The target was a DUF2726 domain-containing protein from Bacillota.

Target sequence: MGLRPQDWTLLALVFMATLFWLFRKRRRVRGKRPDQGSAPTVQLLESAGYKVLKVKPAVDVQMDIGENSFRFELKSDYLVARSDGRRYLVCVYRDGKGMRLQSKMWRNALLRDVLAFRVAGIVVLNMEKETLQQVSFRV

Starting minibinder sequence: STEELKIILLKTFIKQLITVIETVTEIQEIEEELILKADEEEQEEIEKIVDEILEEILKEAIKNFLKLFKLYLIIEKLEQ

Modelled complex:
């Protein structure tokens, strides 16, 4: 029952673990508010049940290599939410060539964006066909 | 009794930790709500203000933890 000196090691560990979790690096997504513009992309997303939260969302990433640091920005076309509150990024295809879903570079970029923006997945939007495909990852 | 004082210190530590958890969590929820309504310039200002508030909370939490340890050491000294 008493509080011994060695118990302070445990208290310090609990304290530090708690502070580490609470003050962990958070993903802050920048972006513009959706204006009331009549962009066909926004109308298509909203008709499919996605509420547009931000336009051109961006997040900062810092890469450390030894003692060197490099900062760069990741961007997407939209940040949206479904009615359940889960958030997605939207990747818009403009020219209709169709991005091959089997491309390793494309798959890696999508996974990178999911992790960096801390979203549930990606919505791939083909404006020519007016189709949406929701992509998710399991790791 | 000195044992009772040590129990009070433990209870105080737990209470302070819970308060920090609740305060930080609430501030982070408020930030998220505000950022959703903000344009890019407003968002940068909100993030700056929140970072300053969270930094102050972190510093105070550490200071309070060290004060509790210091009080414990005083209680141990008095036990002899």
């Amino acid at each position: 029952m008493g509080l011994r000196p060695q118990d302070w090691t445990l208290l310090a560990l609990v304290f530090m673990a708690t502070l580490f979790w609470l003050f962990r690096k958070r993903r802050r997504v920048r972006g513009k508010r959706p204006d009331q513009g009549s962009a066909p992309t926004v109308q298509l997303l909203e008709s499919a049940g996605y509420k547009v939260l931000k336009v051109k969302p961006a997040v900062d990433v810092q890469m450390d290599i030894g003692e060197n640091s490099f900062r760069f920005e990741l961007k997407s076309d939209y940040l949206v939410a479904r009615s359940d509150g889960r958030r997605y990024l939207v990747c818009v295809y403009r020219d209709g060539k169709g991005m091959r879903l089997q491309s390793k570079m494309w798959r890696n970029a999508l996974l990178r964006d999911v992790l960096a923006f801390r979203v549930a997945g990606i919505v791939v939007l083909n404006m020519e066909k007016e189709t949406l495909q929701q992509v998710s990852f399991r790791v | 009794s000195t044992e009772e004082l040590k129990i009070i210190l433990l209870k105080t530590f737990i209470k302070q930790l819970i308060t920090v958890i609740e305060t930080v969590t609430e501030i982070q929820e408020i930030e998220e709500e505000l950022i959703l309504k903000a344009d890019e310039e407003e968002q940068e200002e909100i993030e700056k203000i929140v970072d300053e508030i969270l930094e102050e909370i972190l510093k105070e939490a550490i200071k309070n933890f060290l004060k509790l340890f210091k009080l414990y050491l005083i209680i141990e000294k008095l036990e002899q």

Every structure and outcome here comes from a model's prediction, not from an experiment.

## Trial 1: position 62

Mutating I to V at position 62, in the binder's second helix, gave a predicted loss against the starting design. Both side chains rested against target F15. Valine is one carbon smaller and may have covered the aromatic ring less fully, although the contacts showed no difference. The starting design remained the current lead.

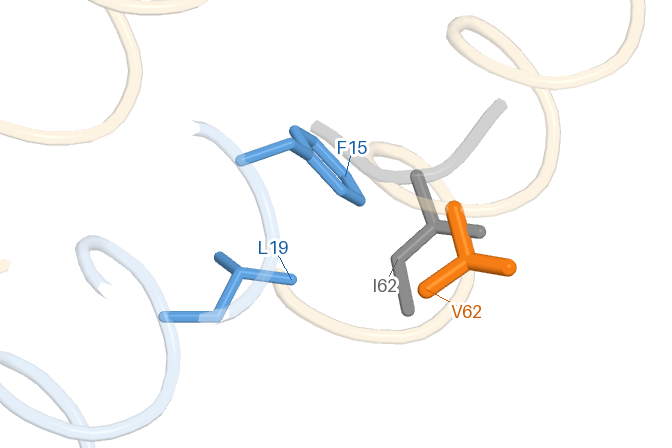
I to V at position 62 with target F15 and L19; in close-ups the old side chain is gray, the new one orange and the target's residues blue. In every panel, a dashed line is a polar contact in that particular model; some don't hold up in repeat predictions, and the text doesn't count them.

## Trial 2: position 47

With E to Q at position 47, also in the second helix, the design ranked lower and was set aside. Glutamine lay against target R28 just as glutamate had. The two are similar in shape, so the likely cost was removing a negative charge beside a positive arginine.

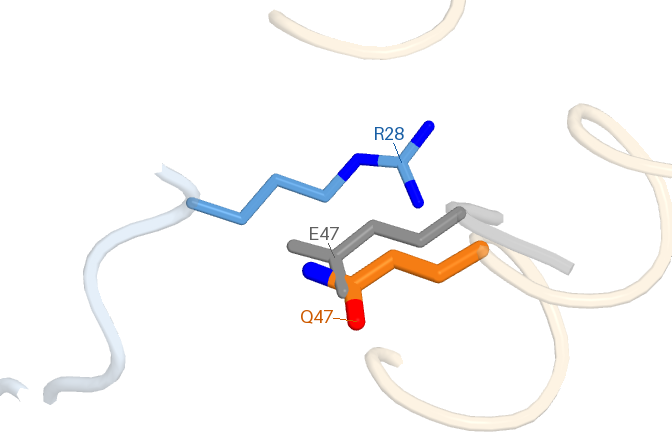
E to Q at position 47, with target R28.

## Trial 3: position 35

The mutation I to W at position 35, late in the first helix, ranked better and became the current lead. Isoleucine had contributed only a backbone hydrogen bond to target K54. Tryptophan kept it, added a hydrogen bond to the backbone of target V29, and settled against target V29, L53, K54, L79 and R87.

A broad indole ring can cover both hydrophobic residues and the carbon stems of lysine and arginine, while its NH can donate a hydrogen bond. That combination apparently outweighed the loss of binder Q43's hydrogen bond to target K54.

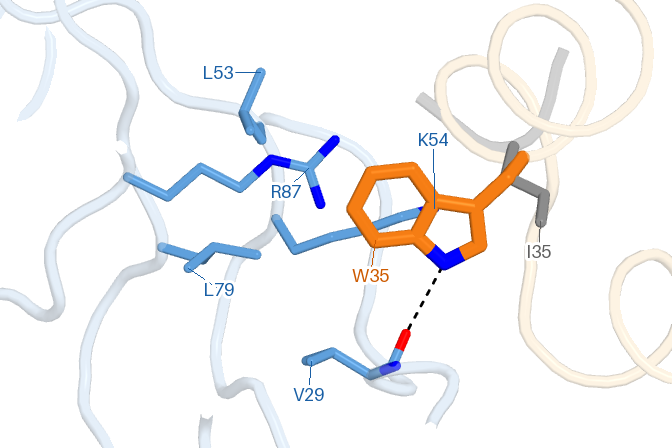
I to W at position 35, with target V29, L53, K54, L79 and R87.

## Trial 4: position 36

A large predicted loss followed L to I at position 36, made with W35 now in place. Isoleucine kept leucine's contact with target L53 and added a backbone hydrogen bond to target K54. Next door, however, binder W35 lost its packing against target K54, L79 and R87. Isoleucine branches closer to the backbone, which may have unsettled the tryptophan.

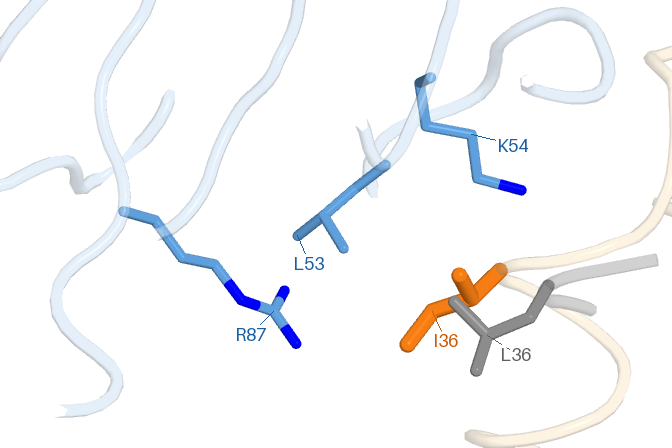
L to I at position 36, with target L53, K54 and R87.

## Trial 5: position 38

In the loop between the binder's helices, A to Q at position 38 ranked far lower than the current lead. The backbone hydrogen bond to target K54 survived, and binder E40 reached target R30. Farther away, binder I57 lost target F23 and binder F65 lost target L11. A long side chain in this turn may have shifted how the second helix lay.

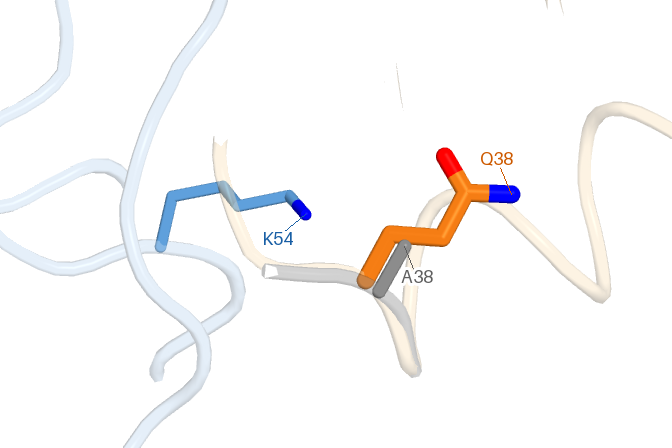
A to Q at position 38, with target K54.

## Trial 6: position 36

The design with L to Q at position 36 ranked far worse. Leucine had pressed against target L53, whereas polar glutamine only grazed target R33 and K54. Binder E32 lost its salt bridge to target R87, and binder W35 lost packing against target K54 and L79. Together with trial 4, this suggested that leucine's particular shape helped seat the neighboring tryptophan.

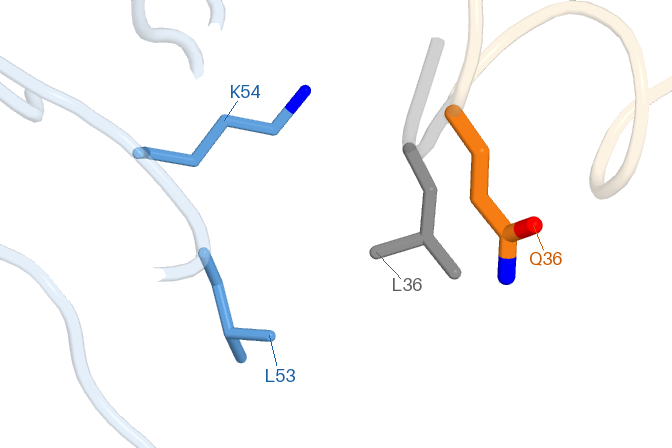
L to Q at position 36, with target L53 and K54.

## Trial 7: position 58

Changing L to I at position 58, in the second helix, left the ranking about the same, and the current lead kept its leucine. Isoleucine held on to target F23 but gave up target L19, while binder I57 also parted from target F23. This hydrophobic patch seemed to tolerate some rearrangement, unlike position 36 under the same swap.

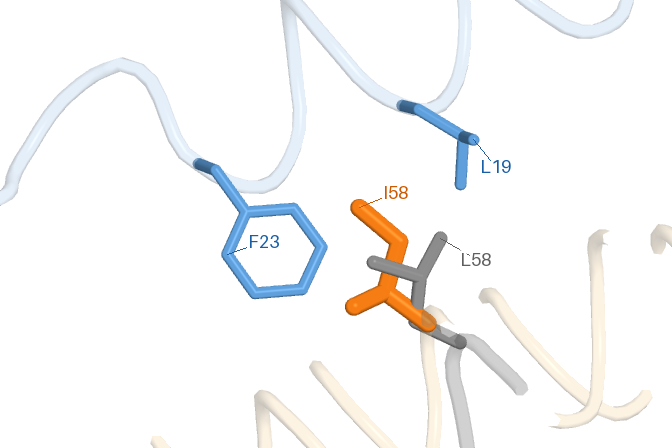
L to I at position 58, with target L19 and F23.

## Trial 8: position 40

At the start of the second helix, E to H at position 40 brought a large predicted loss. Glutamate had touched target G31, but histidine found no stable partner. Binder Q28 lost a hydrogen bond to target R26, and binder W35 lost packing against target K54 and L79. An acidic side chain probably suited this arginine-rich target loop better than a mostly neutral ring.

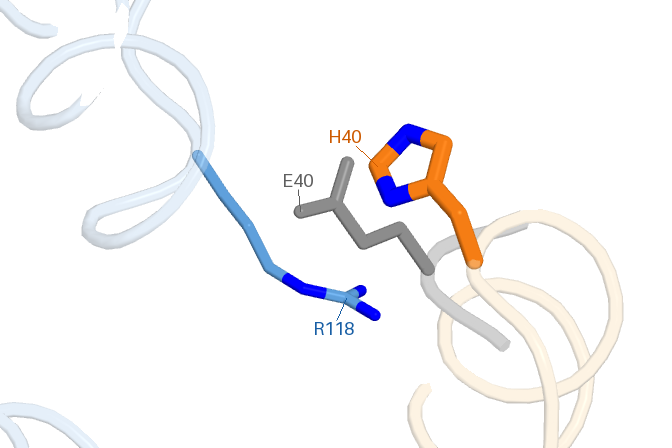
E to H at position 40, with the old binder superimposed on the new pose and target R118 drawn.

## Trial 9: position 31

The mutation E to M at position 31, in the first helix, ranked worse. Methionine still lay beside target R28 but could not replace glutamate's salt bridge to it. Binder Q28 traded its hydrogen bond to the backbone of target L22 for one to target R28, and binder W35 again lost some packing. Nonpolar contact appeared to be a poor substitute for charge pairing here.

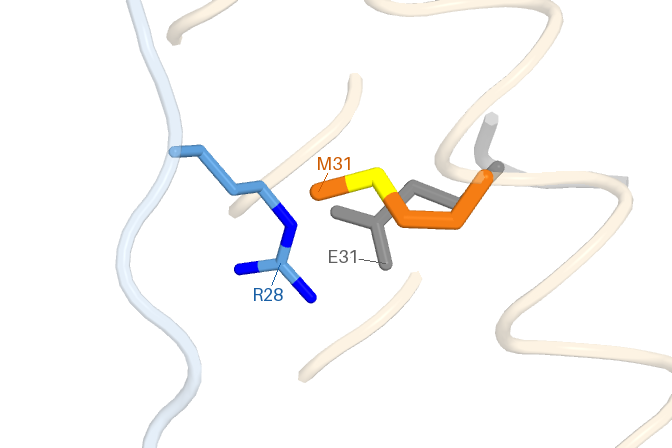
E to M at position 31, with target R28.

## Trial 10: position 21

Midway along the first helix, I to F at position 21 ranked much lower. Isoleucine had spanned T18 and L22, a turn apart on the target helix, while phenylalanine kept only L22. Binder A61 also lost target F15, and binder F65 lost target L11. The rigid ring may have been too bulky for the helices to nest closely.

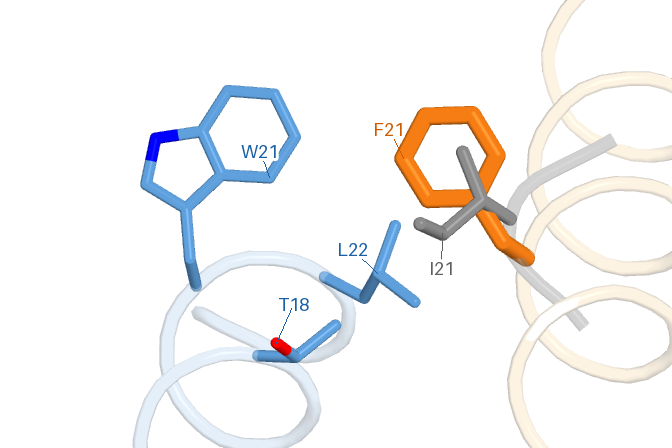
I to F at position 21, with target T18, W21 and L22.

## Trial 11: position 10

A predicted loss came from L to F at position 10, early in the first helix. Phenylalanine kept target L11 and also reached target L3. However, binder A61 and I62 both lost target F15, even as binder L17 gained it. The extra local contact seemed to come at the expense of the second helix's fit.

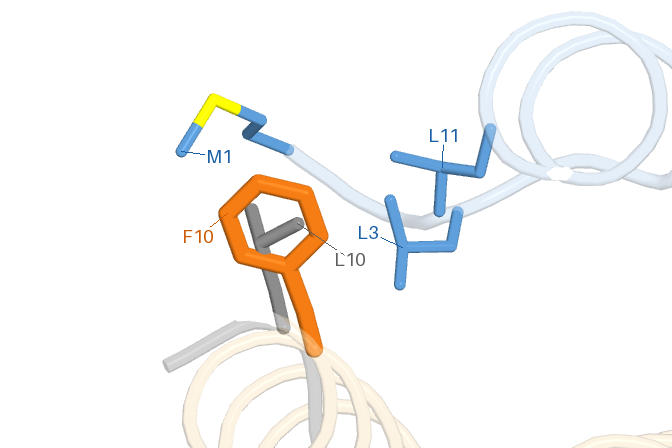
L to F at position 10, with target M1, L3 and L11.

## Trial 12: position 65

With F to M at position 65, in the second helix, the design ranked lower. Phenylalanine had sat among target W8, L11, A12 and F15, and methionine retained only A12 and F15. Binder A61 and I62 lost target F15 as well. A slender, flexible chain probably could not fill this aromatic-lined space as the flat ring had.

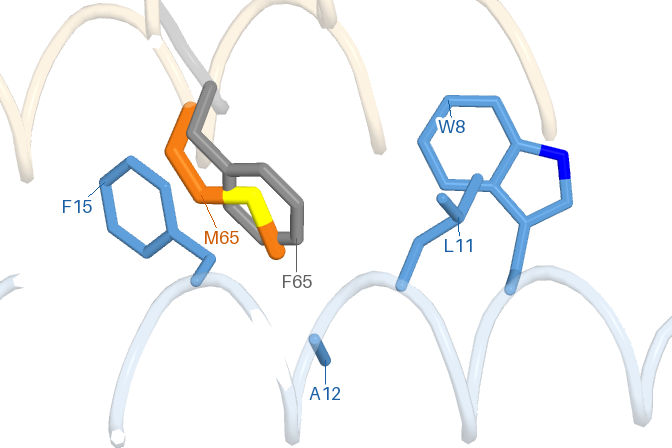
F to M at position 65, with target W8, L11, A12 and F15.

## Trial 13: position 35

Mutating W to Y at position 35 ranked worse, so tryptophan stayed. Tyrosine preserved the contact with target V29 and the backbone hydrogen bond to target K54. It lost the hydrogen bond to target V29 and the packing against target L53, K54, L79 and R87. The site apparently rewarded the indole's size and geometry, beyond aromatic character alone.

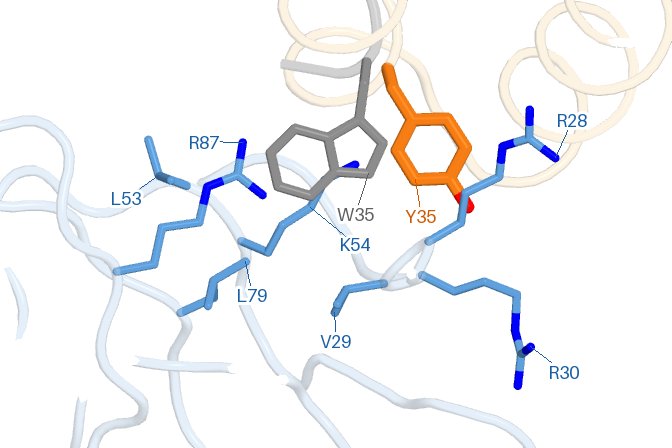
W to Y at position 35, with target R28, V29, R30, L53, K54, L79 and R87.

## Trial 14: position 17

The first-helix mutation L to N at position 17 produced a large predicted loss. Leucine had leaned on target T18, while asparagine merely brushed target F15, and binder F65 lost target L11. Placing a polar amide in a largely hydrophobic interface without a hydrogen-bond partner is usually costly, and that may have happened here.

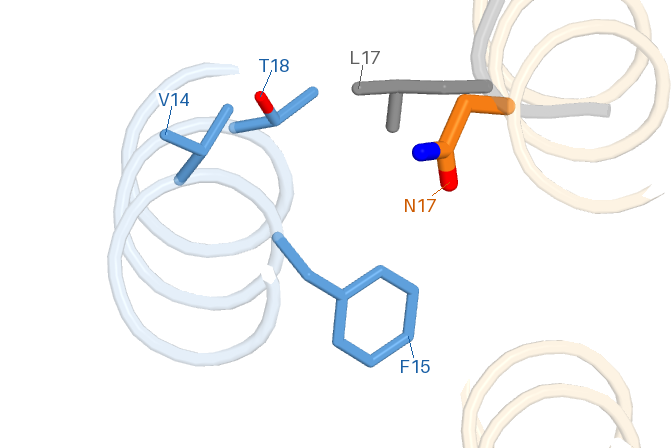
L to N at position 17, with target V14, F15 and T18.

## Trial 15: position 38

The loop mutation A to S at position 38 produced a large predicted gain, and S38 joined W35 in the current lead. Its backbone hydrogen bond to target K54 was unchanged. Around it, binder E31 gained a salt bridge to target R26, binder L36 a backbone hydrogen bond to target K54, and binder E40 a contact with target R30. Binder Q28 lost its hydrogen bond to target R26.

Serine made no new target contact itself, so the benefit was probably indirect. Being small and polar, it may have favored a useful turn geometry that neither alanine nor the longer glutamine did.

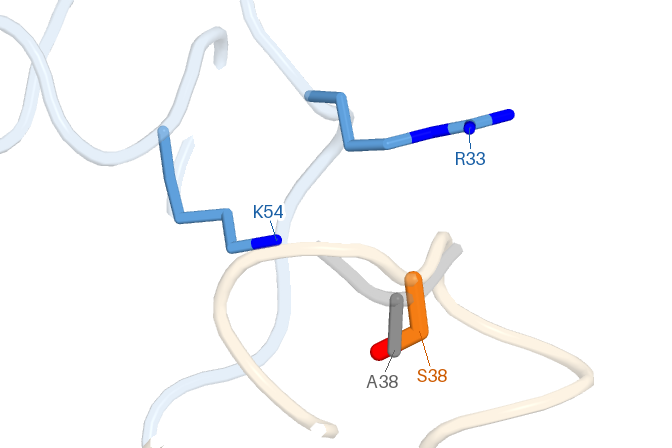
A to S at position 38, with target R33 and K54.

## Trial 16: position 17

Against the updated lead, L to Y at position 17 ranked far worse. Tyrosine kept target T18, hydrogen-bonded to it and reached target F15. Yet binder I57, I62 and F65 lost target F23, F15 and L11, respectively. Read alongside asparagine, this pointed to a preference for a medium-sized nonpolar residue that left the second helix undisturbed.

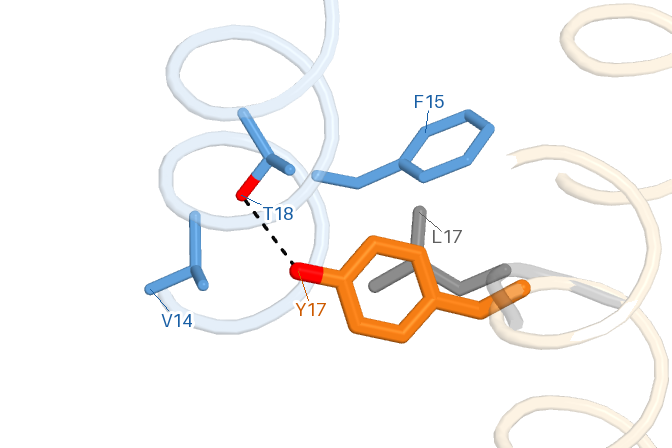
L to Y at position 17, with target V14, F15 and T18.

## Trial 17: position 37

At the end of the first helix, K to V at position 37 ranked much lower. Lysine's backbone had hydrogen-bonded to target R33, whereas valine only skimmed target R33 and K54. Binder E31 lost its salt bridge to target R26, and binder W35 lost packing against target L53 and K54. Valine favors helices less than lysine and may have distorted the backbone entering the turn.

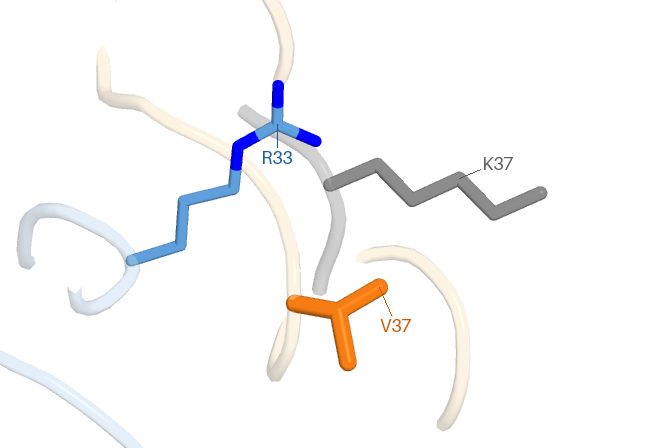
K to V at position 37, with target R33.

## Trial 18: position 65

The result of F to W at position 65 was a large predicted loss. Tryptophan kept target W8, A12 and F15 but, like methionine, missed target L11. Binder A61 also lost target F15, and binder Y72 lost target R4. Since both a slimmer and a bulkier replacement ranked lower, this site seemed closely matched to phenylalanine.

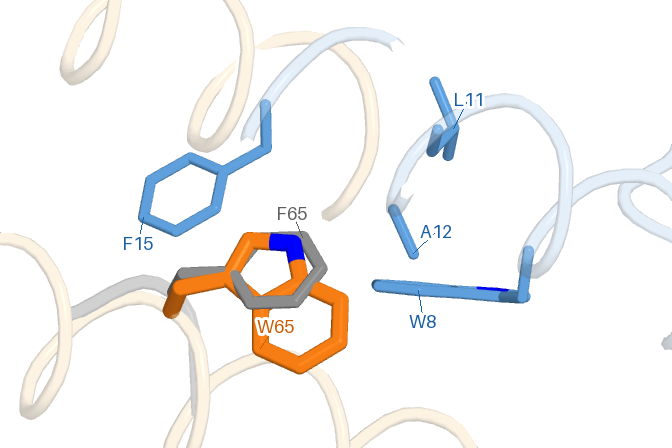
F to W at position 65, with target W8, L11, A12 and F15.

## The best design

The best design carried I to W at position 35 and A to S at position 38. It ranked far better than the start, and its interface was predicted with confidence.

Final sequence: STEELKIILLKTFIKQLITVIETVTEIQEIEEELWLKSDEEEQEEIEKIVDEILEEILKEAIKNFLKLFKLYLIIEKLEQ

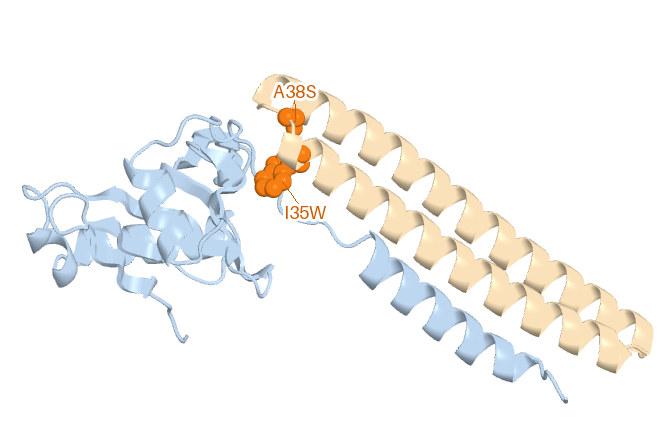
The whole final complex, with the target pale blue, the binder pale orange and the mutated side chains W35 and S38 as orange spheres.

## What this target wants from a binder

Along the target's helix, from W8 to F23, the predictions favored closely fitted hydrophobic side chains: leucine at binder positions 10 and 17, isoleucine at 21 and 62, and phenylalanine at 65. Position 58 accepted leucine or isoleucine. Beside the target's arginine-rich loop, they favored glutamate at binder positions 31, 40 and 47. Where that loop met the target's strands, they favored tryptophan at binder position 35, followed by L36, K37 and a small, polar S38.

The predictions argued against larger rings or polar residues on the binder's hydrophobic face, slimmer side chains at 62 and 65, removal of those negative charges, branching near the backbone at 36 and 37, and glutamine at 36 or 38. A new local contact often failed to help when packing elsewhere was lost.